Researcher: The target is an anti-sigma factor antagonist from Micrococcales.

Target sequence: MGRLRPRGVERDHPGRALSWPQGPVHRRKADRPVNLTVTSGSAYAVIALEGRLTAPGVPRLRSAISELVDGGSNRVVIDLAGTEFVDSSGLGALIGGLKSARLAGGDLRIARVTEPVRRVLKLTNLDRVLREYDTVEAAFDER

Starting nanobody, numbered sequentially: EVQLVESGGGVVQPGGSLRLSCVASRIFSSSTSRAWYRQTPGNQRDWLATILKDGYIIYADSVKGRFTVSRDNAKNTVYLQMNSLRPEDTALYYCRDSKRGYWGQGTLVTVSS

Computed backbone of the complex, before any changes:
């Protein structure tokens, strides 16, 4: 569920065609696909996200998780330090990744969750399913 | 019948470069995602990089900055440019169509003095 209402500007289009701005169709900055960095290790792999985890970035995240799992890296940490926003599509990608990792005998864990994202996880009750950790290093460090 | 054929492997000295090619036979969409993997004896395959349908490229950290992926849609070919090669890069390199799960037969890269 993306934005339900526009910010600031109404979507009315009065007859000022030549000078009328395109309105909120300039969504490139707000809808930029998330960037990601993958670090593979013997104990676990890390996917670090930067930017907004929303529908345009979901194929990137799904692909990264799938390639790691299919290559035998079934313990995956999603580092969310660079992510201040996640929508329902982004949450779905995380849950799908969790399912994939678990089916392969591993797990998917999240680390360095920002307060806005933590709030979303709590409101959706996904904090019960996605274990979060203060640091990436703690995610699969069994003591 | 779908085939992925890797080529370009060989023997190279440390610090050298090689370019691998992955040619898809017909039937593949020119815009499907394609991935590179490598494998050493006794180990699982390591994912290296993927080029997605939209052209976004995801690199594993171990090769980022040294390896570059590119694509020529007209030739149904994805390339892996490998620079600054190290002995630990010695492996059998595979191309994969992740959507359909097809693997090529692999091309051997040996980095040795």

Modeller: All structures and outcomes here are computed predictions, not laboratory measurements.

Researcher: The first mutant is L52->F/Y56->F, in CDR2. L52 rests against target S63, while Y56 lies on target R60 and hydrogen-bonds to the backbone of target L36. What happens?

Modeller: It is expected to be a much weaker binder than the start, which remains the incumbent. No reliable pose emerges. Phenylalanine lacks tyrosine's hydrogen-bonding hydroxyl and is bulkier than leucine, so either mutation could be responsible.

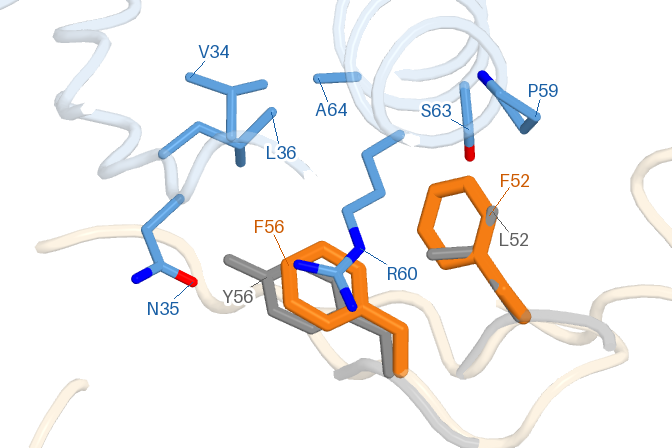
L52->F/Y56->F is overlaid on the starting pose near target L36, R60 and S63, with old side chains gray, new ones orange and target residues blue. Here and below, any dashes link polar atoms that lie close in one sampled model; the text follows the consensus of the predictions, so the two can differ.

Researcher: What about S33->T/I57->Q? Neither S33 in CDR1 nor I57 in CDR2 touches the target consistently.

Modeller: This mutant is expected to be a stronger binder and becomes the incumbent. T33 grazes target S63 and E67, while Q57 makes no lasting contact. Binder L52 now reaches target P59, and binder D61 hydrogen-bonds to the backbone of target S40. The pair may help neighbouring residues settle against the target.

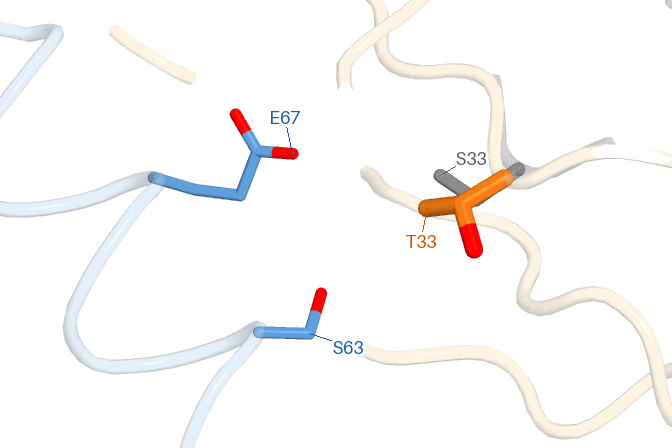
S33->T is shown beside target S63 and E67.

Researcher: S30->G/K99->S/R100->N changes CDR1 and CDR3 residues that lack stable target contacts. How does it fare?

Modeller: A stronger binder is expected, so all three mutations carry forward. The new residues also stay off the target, but binder T50 gains a hydrogen bond to target E67. Altered loop flexibility or reduced positive charge might contribute.

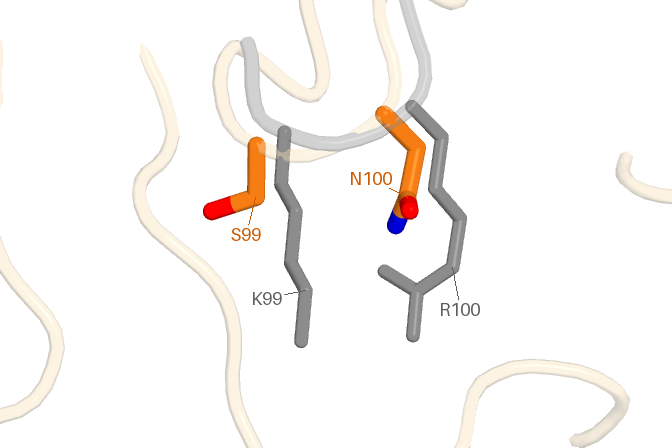
K99->S/R100->N is shown with no target residue close enough to draw.

Researcher: And S29->V/R34->M/K53->P? These sit in CDR1 and CDR2, also without a steady hold on the target.

Modeller: That is expected to be a stronger binder, and it takes over as incumbent. None of the new residues engages the target steadily, so contacts do not explain the gain. Proline might stiffen CDR2 between binder L52 and D54, but its effect is not isolated.

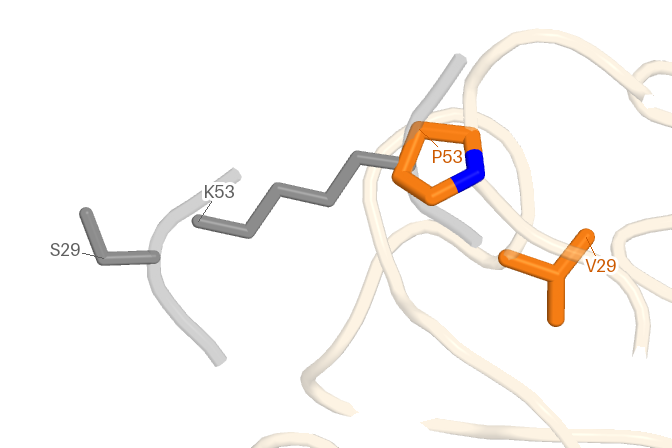
S29->V/K53->P appears without any nearby target residue.

Researcher: Consider Y56->F/I58->N. Binder Y56 now lies against target N35, L36 and R60, hydrogen-bonding to N35 and the L36 backbone. Binder I58 sits on target L36 and A64.

Modeller: The incumbent stays, as this is expected to be a far weaker binder. It has no dependable placement. Removing the hydroxyl probably costs hydrogen bonding, while polar asparagine seems ill suited to a leucine and alanine patch.

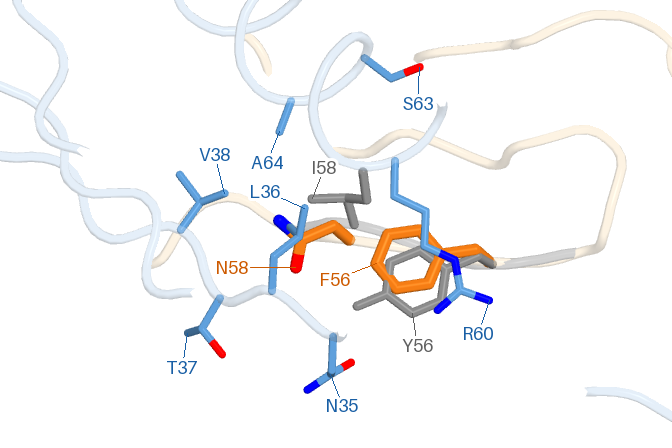
Y56->F/I58->N is overlaid on the incumbent's pose near target N35, L36 and A64.

Researcher: What does A35->T/T50->N/I58->Y do? Binder A35 brushes target E67, binder T50 rests on and hydrogen-bonds to that glutamate, and binder I58 covers target L36 and A64.

Modeller: It is expected to give a much weaker binder and is dropped. Its pose is uncertain. All three side chains grow, which may crowd the target helix bearing A64 and E67.

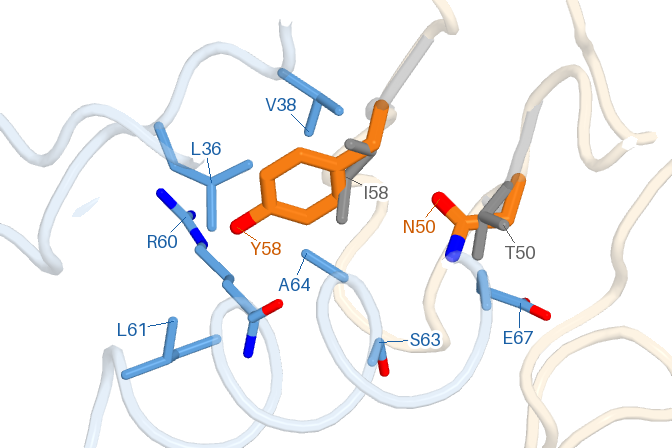
T50->N/I58->Y is placed in the incumbent's pose beside target L36, A64 and E67.

Researcher: In Y59->H/S98->H, the CDR2 tyrosine only skims target V38, and the CDR3 serine hydrogen-bonds to target E67. What is predicted?

Modeller: A far weaker binder is expected, leaving the incumbent in place. No convincing complex forms. Histidine may be too large to reproduce serine's bond to E67, though losing Y59 could also matter.

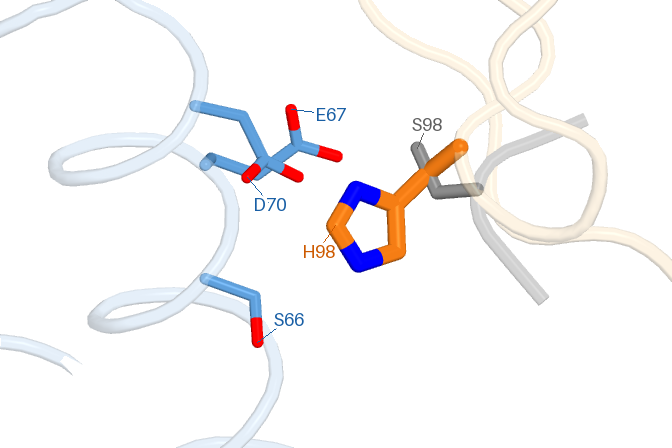
S98->H is shown with target S66, E67 and D70.

Researcher: How about D54->Y/Y56->F/I58->F, all in CDR2? D54 forms a salt bridge with target R60, Y56 bonds to target N35 and L36, and I58 contacts target L36 and A64.

Modeller: This mutant is expected to be a much weaker binder and is not kept. Its position is unresolved. The aromatic replacements remove both a negative charge and the Y56 hydroxyl, and extra hydrophobic bulk apparently cannot compensate.

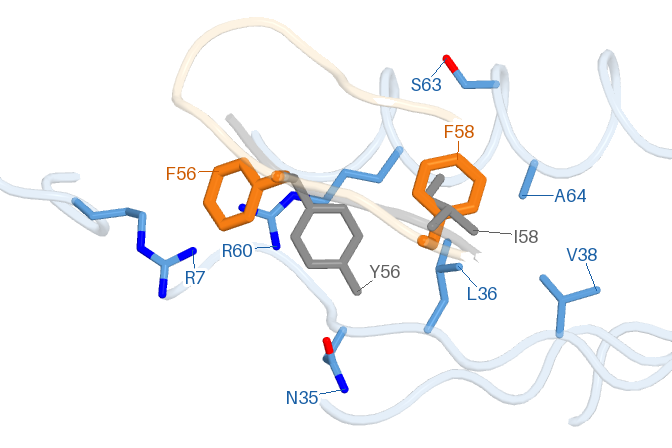
Y56->F/I58->F is superimposed on the incumbent's pose near target N35, L36, R60 and A64.

Researcher: D54->W/Y59->E replaces the partner of target R60 and the tyrosine grazing target V38. What follows?

Modeller: The incumbent holds, with the mutant expected to be a far weaker binder. There is no trustworthy pose to inspect. Tryptophan cannot form the salt bridge, and the new glutamate is probably misplaced to take it over.

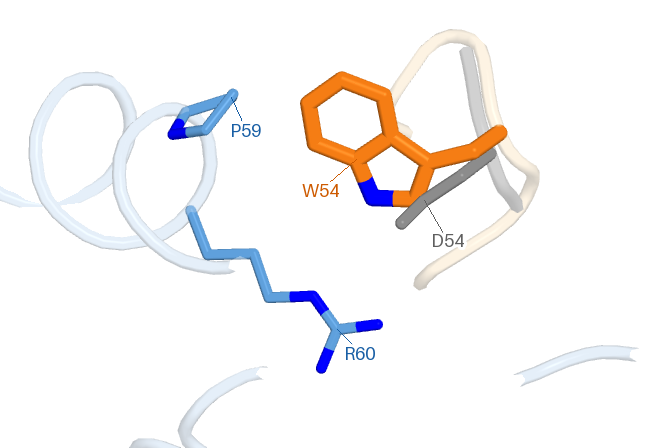
D54->W is overlaid on the incumbent's pose beside target P59 and R60.

Researcher: Take L52->F/D54->R/Y56->R. Binder L52 nestles against target P59, R60 and S63, binder D54 pairs with R60, and binder Y56 spans target N35, L36 and R60.

Modeller: It is expected to be a weaker binder and is set aside. The nanobody docks differently, with F52 on target A138 and E142, and both new arginines against target R143. Binder R56 also forms a salt bridge with target D141 and hydrogen-bonds to its backbone. Repulsion from target R60 plausibly disfavours the original site.

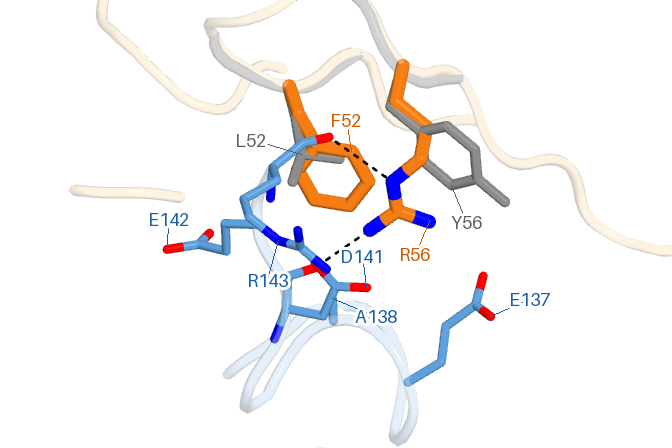
L52->F/Y56->R is shown near target A138, D141, E142 and R143, with the incumbent laid onto the mutant's pose.

Researcher: And Y56->D/S98->T? The tyrosine hydrogen-bonds to target N35 and L36, the serine to target E67.

Modeller: Expect a much weaker binder, so neither mutation stays. The binding pose is unclear. Aspartate might complement target R60 in charge, but it lacks tyrosine's reach and ring. Threonine's added methyl could also disturb the bond to E67.

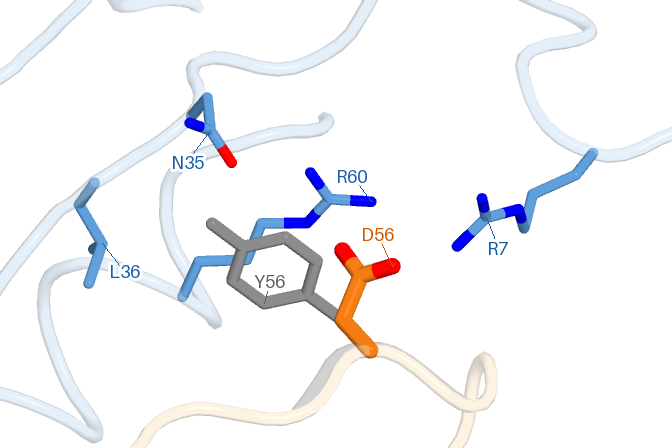
Y56->D is set in the incumbent's pose near target N35, L36 and R60.

Researcher: Y56->W/Y59->N/S98->I changes those same hydrogen-bonding residues, plus the light contact with target V38. How does it compare?

Modeller: Against the incumbent, which remains, it is expected to be a far weaker binder. It finds no reliable orientation. Tryptophan is aromatic but probably cannot match tyrosine's bonding geometry, and isoleucine offers target E67 no hydroxyl.

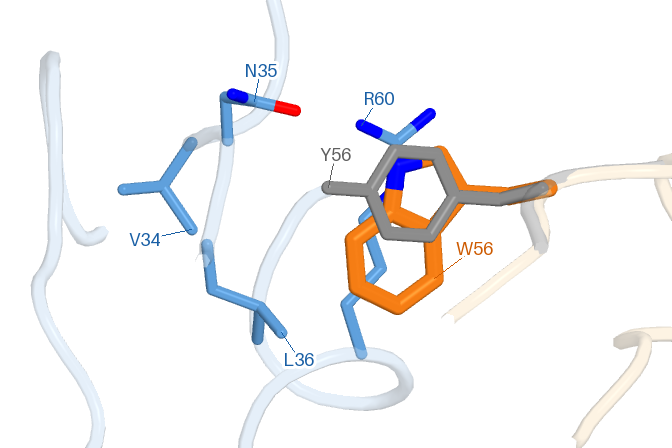
Y56->W is overlaid on the incumbent's pose beside target V34, N35, L36 and R60.

Researcher: What of Y56->Q/Y59->S/R96->K? Besides the tyrosines facing target N35, L36, R60 and V38, it changes a CDR3 arginine salt-bridged to target E67 and D70.

Modeller: A much weaker binder is expected, and the incumbent stands. The pose shifts, though K96 keeps both salt bridges and S59 still skims V38. Q56 touches and hydrogen-bonds to R60 but leaves N35 and L36. Binder Y37, W47 and T50 lose their packing against target D70, L68 and E67, respectively. Losing the Y56 ring may unseat the interface, although the other mutations could share the blame.

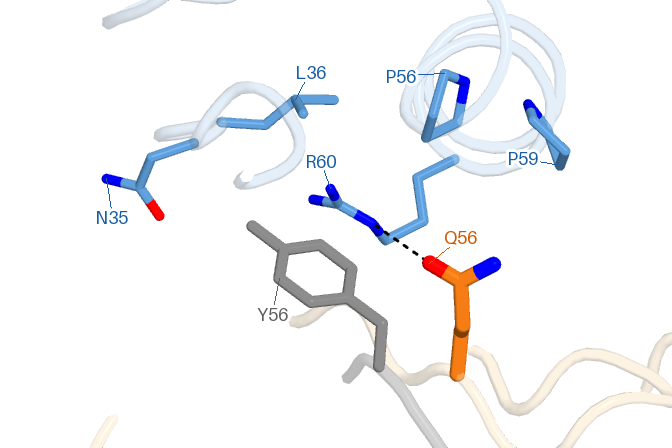
Y56->Q is shown with target N35, L36, P59 and R60.

Researcher: V29->S/S99->K restores starting residues at CDR1 and CDR3 positions with no persistent target contact. What is the result?

Modeller: It is expected to be a weaker binder, so V29 and S99 stay. Neither restored residue engages the target, yet binder Y37 loses its packing on target D70, as does binder Y56 on target N35. At least one of these positions seems to matter indirectly, perhaps through loop shape.

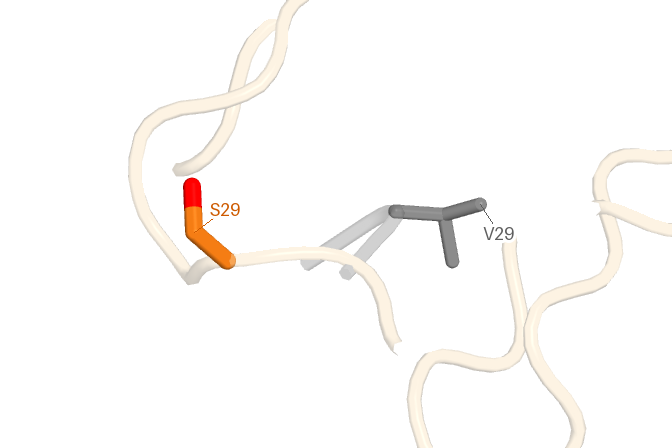
V29->S is shown with the incumbent laid onto the mutant's pose and no target residue in range.

Researcher: How does A35->P/L52->E/Y56->N fare? Binder A35 brushes target E67, and binder L52 rests on target P59, R60 and S63. Binder Y56 lies on target R60 and hydrogen-bonds to target N35 and L36.

Modeller: This mutant is expected to be a far weaker binder, so the incumbent is unchanged. It cannot be placed on the target with any certainty. Proline may distort the binder's backbone, glutamate puts a charge where leucine offers a nonpolar surface, and asparagine is probably too short to make tyrosine's contacts. Any of these could contribute.

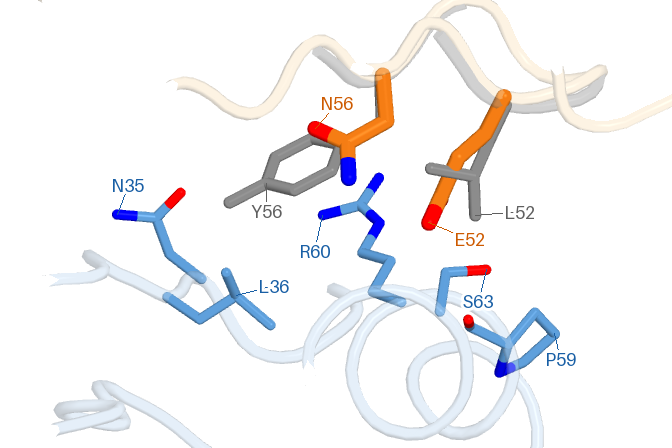
L52->E/Y56->N is overlaid on the incumbent's pose near target N35, L36, P59, R60 and S63.

Researcher: Which design is best overall?

Modeller: The incumbent carrying S29->V/S30->G/S33->T/R34->M/K53->P/I57->Q/K99->S/R100->N, which is expected to be a much stronger binder than the start and has a confidently predicted interface.

Final sequence: EVQLVESGGGVVQPGGSLRLSCVASRIFVGSTTMAWYRQTPGNQRDWLATILPDGYQIYADSVKGRFTVSRDNAKNTVYLQMNSLRPEDTALYYCRDSSNGYWGQGTLVTVSS

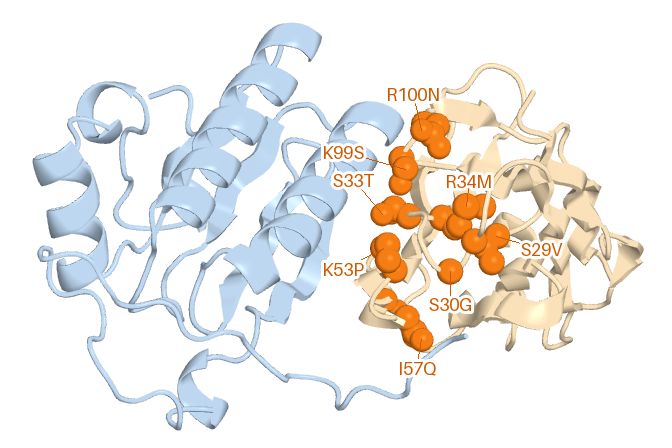
The final complex has the target in pale blue and the binder in pale orange, with side chains changed from the start as orange spheres.

Researcher: What does this target want from a binder?

Modeller: The predictions favour hydrogen-bond donors around target E67, supplied by binder Y37, T50 and S98, with a positive residue at binder position 96 pairing with target E67 and D70. Around target R60, they favour the binder's acidic D54, aliphatic L52 and aromatic Y56, which also hydrogen-bonds to target N35 and L36. Hydrophobic binder I58 and W47 cover target L36, A64, V38 and L68, while binder D61 holds the backbone of target S40.

They argue against enlarging binder A35, T50 or S98 near target E67, placing positive charge opposite target R60, or replacing binder D54, Y56 or I58. Mutants changing binder Y59 also fare poorly. Each mutation comes with others, so these individual roles remain inferences. The predicted gains come from keeping the contact residues and changing loop positions around them.